Client: How can a binder cover a patch of small, oily side chains while accommodating the charged groups around it? My target is a cupin type-1 domain-containing protein from unclassified Nitrososphaerota, and my design is an 83-residue minibinder.

Target: MAGRGASQRARPEYFTGRVRLVEAARAGRGEATRVFDVRFYAGARTKLHSHTGPQVLVATAGSGSLVTYRRAGSRIVRVSRTRLSPGTAAYIPAGQLHTHGSTSAARMFSHIAVNLPARAGRESEAAWYDSDLSTYATRI

Starting design: MDSEVQRLFRQAVRLYTDVESDYGSGLSSSRLRRYARRFRRVKDDIADFRGERAIRNALRLLLRVARRRLEDAADDQDDDDDD

Co-folded model of the target and the binder:
């Protein structure tokens, strides 16, 4: 019988569609690593964000992409696009502006996210550019 | 990302997803012994990793989570005791 932690519906203000998120693991005291199992439905993606610690994504099913950005004056410009197919791992440095998610409206995309600790071993936190993204982000 | 780091994360995540896929189904003693061998190999590969400490620790955490899930599944299916 399943007894793992309950899945949580991702907060809709941070995603462009339906996303399911389960915290699969949390490190003990003194190390703030967290592991999430994340599933994107029907072409859903994250909105623009960054984390205070580095993040590793490992694609597990479907087809996804990681897009990175940098600030250029008052604009946000795309720096790279990496396809995420099952088994692909991607490293996102602390502070790196990015989006990721499904590349297919017809398929789910899933990945493991490993949130590495921020400075001084603090838990990594996301900074989201949701309501302000209409002024900073370019359309993909 | 270093190809060794990618390989190690792929290995650890594969164990995790395989165990999650098997959770709730019957796990024989022989299947559990095969998992034990896989876990040992990945554990040794992680121990040999000479890169960033945070990366090694994250790989170990993934492995611990997968192993705990397997142990939970084994406890539920402990009808193939080898004693």
């Amino acid at each position: 019988m399943a007894g793992r932690g309950a899945s949580q519906r991702a907060r809709p203000e941070y995603f462009t569609g339906r996303v399911r998120l389960v915290e699969a693991a949390r490190a003990g005291r003194g190390e703030a690593t967290r592991v999430f199992d994340v599933r994107f439905y029907a072409g859903a993606r994250t909105k623009l964000h960054s984390h205070t610690g580095p993040q590793v994504l490992v694609a597990t099913a479907g087809s996804g992409s990681l897009v990175t950005y940098r600030r250029a004056g008052s604009r946000i410009v795309r720096v790279s696009r990496t396809r995420l197919s099952p088994g692909t791992a991607a490293y996102i440095p602390a502070g790196q502006l990015h989006t990721h998610g499904s590349t297919s409206a017809a398929r789910m995309f899933s990945h493991i996210a490993v949130n590495l600790p921020a400075r001084a071993g603090r838990e990594s936190e996301a900074a989201w550019y949701d309501s302000d993204l209409s002024t900073y982000a370019t359309r993909i | 990302m270093d190809s060794e780091v990618q390989r190690l994360f792929r290995q650890a995540v594969r164990l995790y997803t395989d165990v999650e896929s098997d959770y709730g189904s019957g796990l024989s003693s022989s299947r559990l012994r095969r998992y034990a061998r896989r876990f040992r190999r990945v554990k040794d590969d992680i121990a040999d990793f000479r890169g960033e400490r945070a990366i090694r620790n994250a790989l170990r955490l993934l492995l611990r989570v997968a192993r705990r899930r397997l142990e939970d599944a084994a406890d539920d299916q402990d009808d193939d005791d080898d004693d």

Consultant: Binder helices 1 and 3 lie against the target, placing nonpolar side chains on its V35, V56, V58 and I112. Every structure and outcome here is a computed prediction, untested by experiment. Each trial mutates the reference, meaning the best design so far, and is compared with it.

Client: Is the variant with L61→S, R69→D and D72→Y a stronger binder?

Consultant: No, it is predicted to be much weaker. Binder L61 rests against target A25, R26, A27, T33 and V35, whereas serine only grazes A27. Lost nonpolar packing is a likely cause, though not isolated. Binder D69 hardly reaches target R4, and position 72 makes no lasting contact.

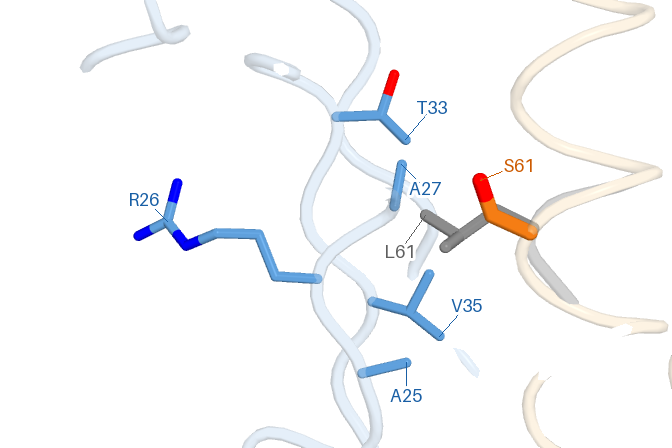
L61→S beside target A25, R26, A27, T33 and V35, with the old side chain gray, the new one orange and target residues blue. These views use one predicted model apiece and draw its polar contacts as dashes; a bond that most other predictions lack is treated as absent in the text.

Client: Would the A58→G, R69→N variant be preferred over the reference?

Consultant: No, the reference is expected to bind far better. Binder A58 lightly touches target T33, V114 and L116, and R69 sits near the like-charged target R4. The variant cannot be placed reliably, so contacts cannot explain the loss.

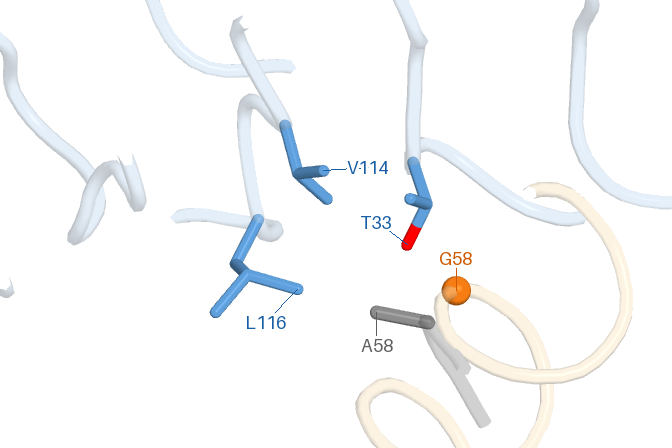
A58→G with target T33, V114 and L116.

Client: Do V65→A, R68→N and R69→M reduce affinity?

Consultant: No, they raise predicted affinity, and this variant becomes the reference. Methionine removes a positive charge near target R4, plausibly easing repulsion. Binder N68 and M69 brush target A2, while position 65 trades packing against target A25 for light contact with A24 and A25. No single mutation can take the credit.

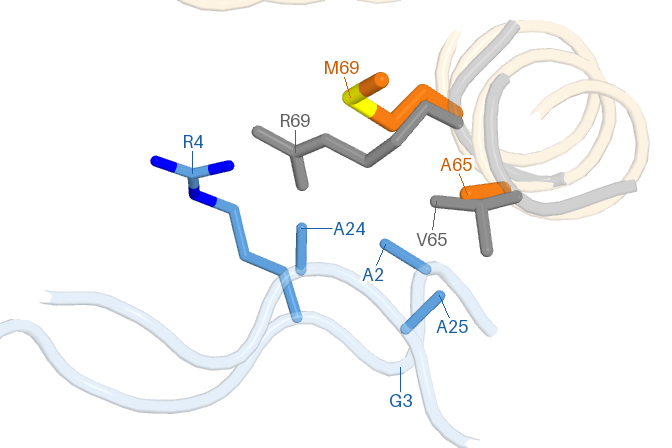
V65→A and R69→M with target A2, G3, R4, A24 and A25.

Client: What is the impact of R10→M, V13→Q and A58→I on binding strength?

Consultant: Predicted strength falls sharply. In the reference, binder R10 hydrogen-bonds to the backbone of target G87, and V13 sits against target V58 and I112. The variant has no dependable bound arrangement. Methionine's side chain cannot donate that bond, glutamine is polar and isoleucine adds bulk, so any could contribute.

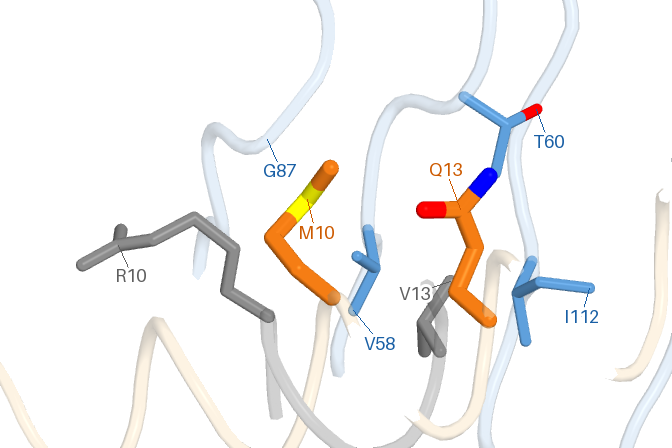
V13→Q and R10→M with target V58, T60, G87 and I112.

Client: Is the M1→S, R10→N, E20→D variant a stronger binder?

Consultant: No, it is modelled as far weaker. Serine gives up binder M1's packing against target A89, A90 and Y91, and the shorter N10 loses the hydrogen bond to target G87. Binder D20 gains a salt bridge with target R4, apparently too little compensation.

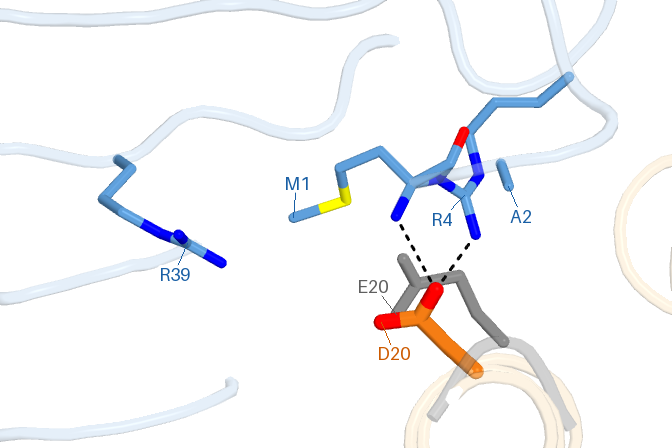
E20→D with target M1, A2, R4 and R39.

Client: Would M1→L with E20→K be preferred for engaging the target?

Consultant: No, neither design is predicted to bind better. Binder K20 forms a salt bridge with target D37, where E20 only grazed target R4, and binder Y16 switches its hydrogen bond from R4 to D37. Leucine keeps target Y91 but loses A89 and A90. Gains and losses may cancel.

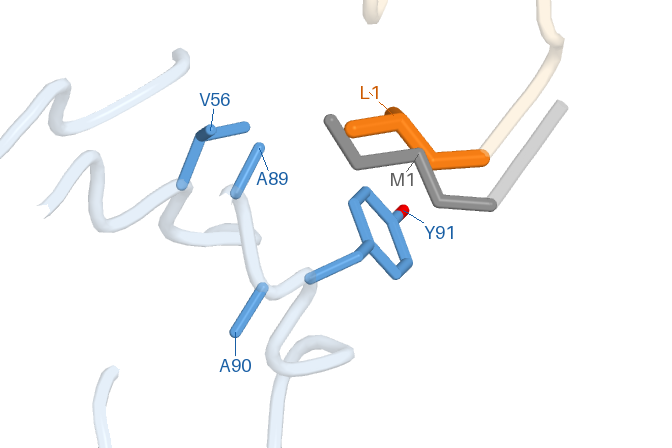
M1→L with target V56, A89, A90 and Y91.

Client: Do M1→G, Y16→Q and L61→Q reduce affinity?

Consultant: Yes, computed affinity drops greatly. The variant finds no convincing placement. These mutations replace side chains that cover nonpolar surface, including binder Y16 against target A24 and I112, and glycine or glutamine probably covers it poorly.

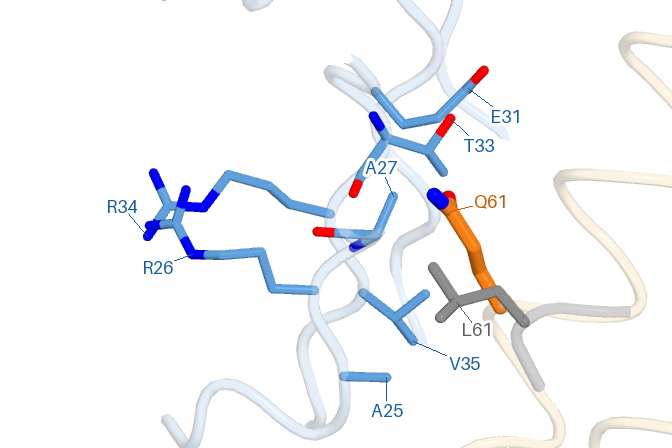
L61→Q, laid onto the reference's pose, with target A25, R26, A27, E31, T33, R34 and V35.

Client: How do Q6→R and D80→A affect binding strength?

Consultant: It is predicted to decrease. Binder position 6 lies against target A89 with either side chain, and position 80 has no steady contact in either design. The contacts leave this result unexplained.

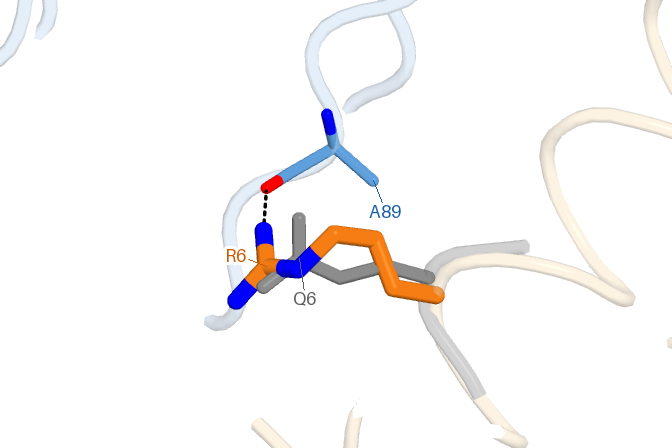
Q6→R with target A89.

Client: Do M1→L, R10→K and L61→D make a stronger binder?

Consultant: No, a much weaker one is predicted, with no trustworthy bound structure. Aspartate would put a charge where binder L61 meets target A25, A27 and V35. Stripping water from a charge is costly, which may matter, although the other mutations also alter contact residues.

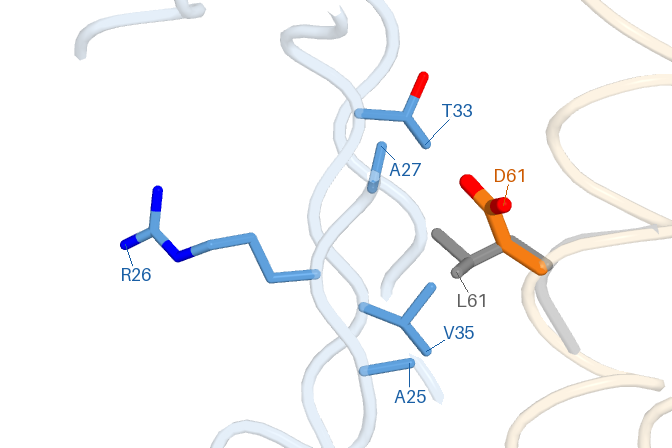
L61→D, laid onto the reference's pose, with target A25, R26, A27, T33 and V35.

Client: Would the M1→L, L27→V variant be preferred over the reference?

Consultant: No, the reference is predicted to bind far better. Binder L1 keeps target A89 and Y91 but loses A90, and binder Q6 slips off A89. Those changes seem small for such a loss. Position 27, in a binder loop, has no stable target contact, so an effect on the binder's own fold is possible but unproven.

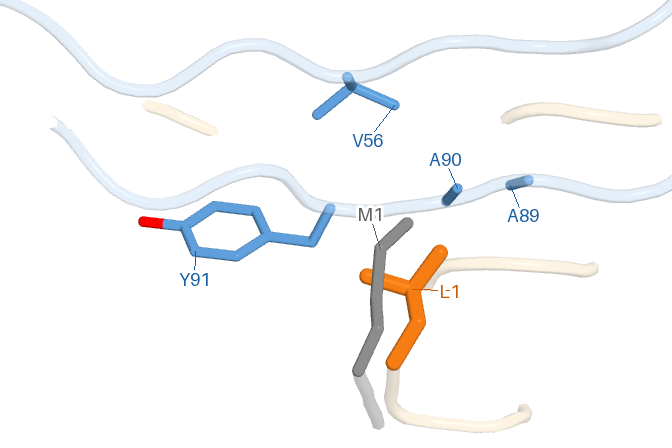
M1→L with target V56, A89, A90 and Y91.

Client: Does R64→A with N68→L reduce affinity?

Consultant: Yes, modelled affinity falls steeply. Alanine loses binder R64's light contact with the target loop at R26, A27 and G28, and binder L61 stops packing against target A25 through A27. Binder L68 gains target G3, and other contacts appear, but releasing that loop may outweigh them.

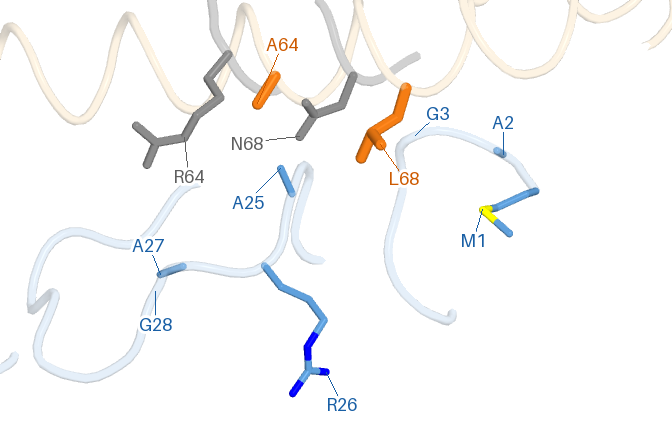
N68→L and R64→A with target M1 through G3 and A25 through G28.

Client: What do F9→V, Y16→H and A58→H do to binding strength?

Consultant: Its predicted value decreases greatly, and the variant's placement is uncertain. Binder F9 covers target V56, while Y16 covers target A24 and I112. Smaller replacements may leave gaps, and histidine may crowd position 58, but the trial cannot separate these effects.

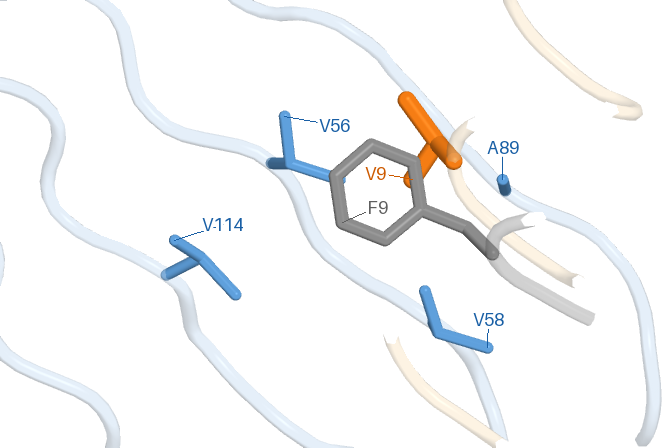
F9→V with target V56, V58, A89 and V114.

Client: Is the M1→L, V13→A, A58→S variant a stronger binder?

Consultant: No, it is expected to be far weaker. Binder A13 keeps target V58 but loses I112, and L1 again loses target A90. Binder S58 retains alanine's light contacts, bringing a hydroxyl near the oily target V114 and L116. Thinner packing and misplaced polarity may add up.

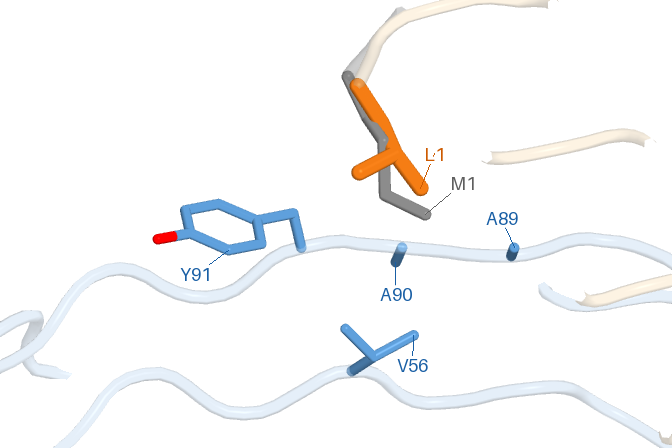
M1→L with target V56, A89, A90 and Y91.

Client: Would E20→K with S21→R be preferred for engaging the target?

Consultant: Yes, it is predicted to bind better, and it becomes the reference. Binder K20 again pairs with target D37, Y16 hydrogen-bonds to and rests against D37, and binder A54 meets target P117, although L61 loses target A25 and R26. Position 21 makes no steady contact. Charge pairing plausibly helps, but E20→K brought no net gain alongside M1→L, so keeping M1 or adding R21 may also matter.

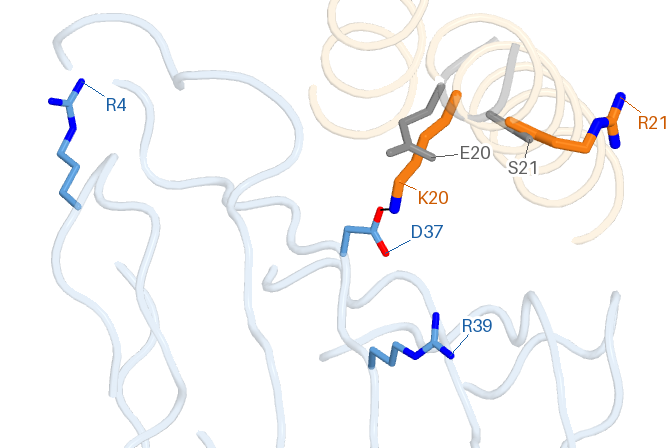
E20→K and S21→R with target R4, D37 and R39.

Client: Do V13→A and A58→G reduce affinity?

Consultant: No, predicted affinity stays about level, and the reference is kept. Binder A13 loses target I112, G58 keeps alanine's glancing contacts, and N57 loses its hydrogen bond to target E31. New packing, including binder F9 against target V58, may compensate. Both mutations appeared in heavy losses earlier, so their companions or the earlier references probably mattered.

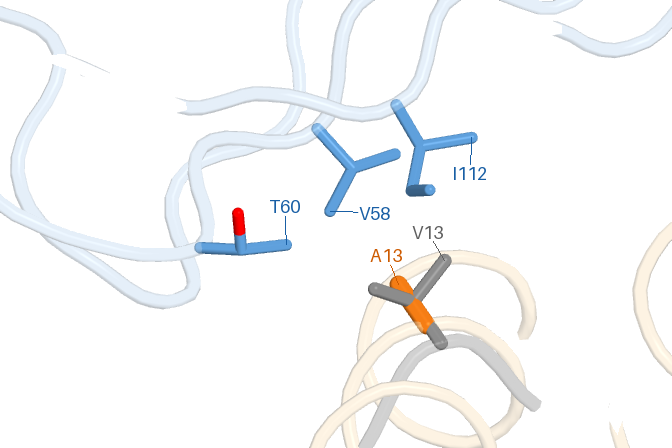
V13→A with target V58, T60 and I112.

Client: What is the impact of R14→L and T17→A on binding strength?

Consultant: Computed strength decreases. Binder L14 gains contact with target G87, and A17 settles against target T60, which threonine only skimmed. Meanwhile binder N57 and A65 lose packing against target E31 and A24, respectively. This exchange does not clearly explain the decline.

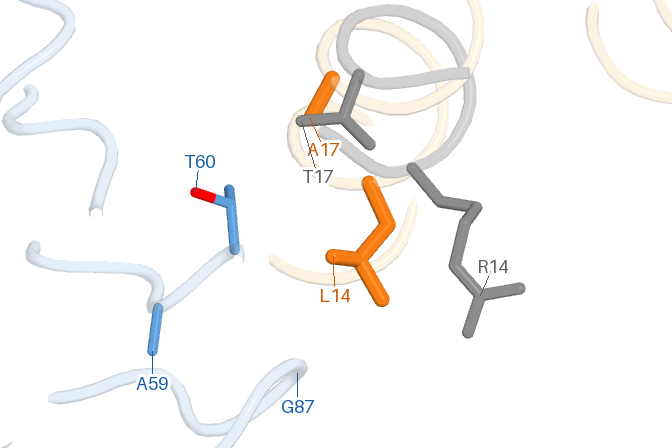
R14→L and T17→A with target A59, T60 and G87.

Client: Which design comes out best overall?

Consultant: The one carrying E20→K, S21→R, V65→A, R68→N and R69→M. It is predicted to bind far better than the start, with a confidently modelled interface.

Final design: MDSEVQRLFRQAVRLYTDVKRDYGSGLSSSRLRRYARRFRRVKDDIADFRGERAIRNALRLLLRAARNMLEDAADDQDDDDDD

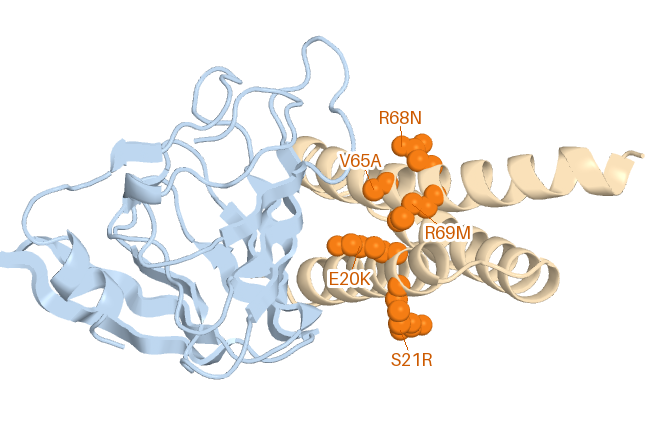
The whole final complex, with the target pale blue, the binder pale orange and side chains that differ from the start as orange spheres.

Client: So what does this target want from a binder?

Consultant: The predictions favor nonpolar cover for its strands: binder M1 on target V56, A89 and Y91, F9 on V56 and V114, V13 on V58 and I112, and L61 and L62 around V35. Position 13 can accept alanine in at least one setting.

Around that core, they favor matched polar groups. Binder K20 and Y16 engage target D37, N57 hydrogen-bonds to target E31, and binder R10 and R64 reach the target backbone at G87 and R26, respectively. They also favor the combination of a small residue at binder position 65 with uncharged ones at 68 and 69, near the target's N-terminus.

They disfavor polar or charged replacements for binder L61, bulky residues at 58, and giving up the long or aromatic side chains at 1, 9, 10, 16 and 64. Each of these warnings is an inference from mutations made in combination.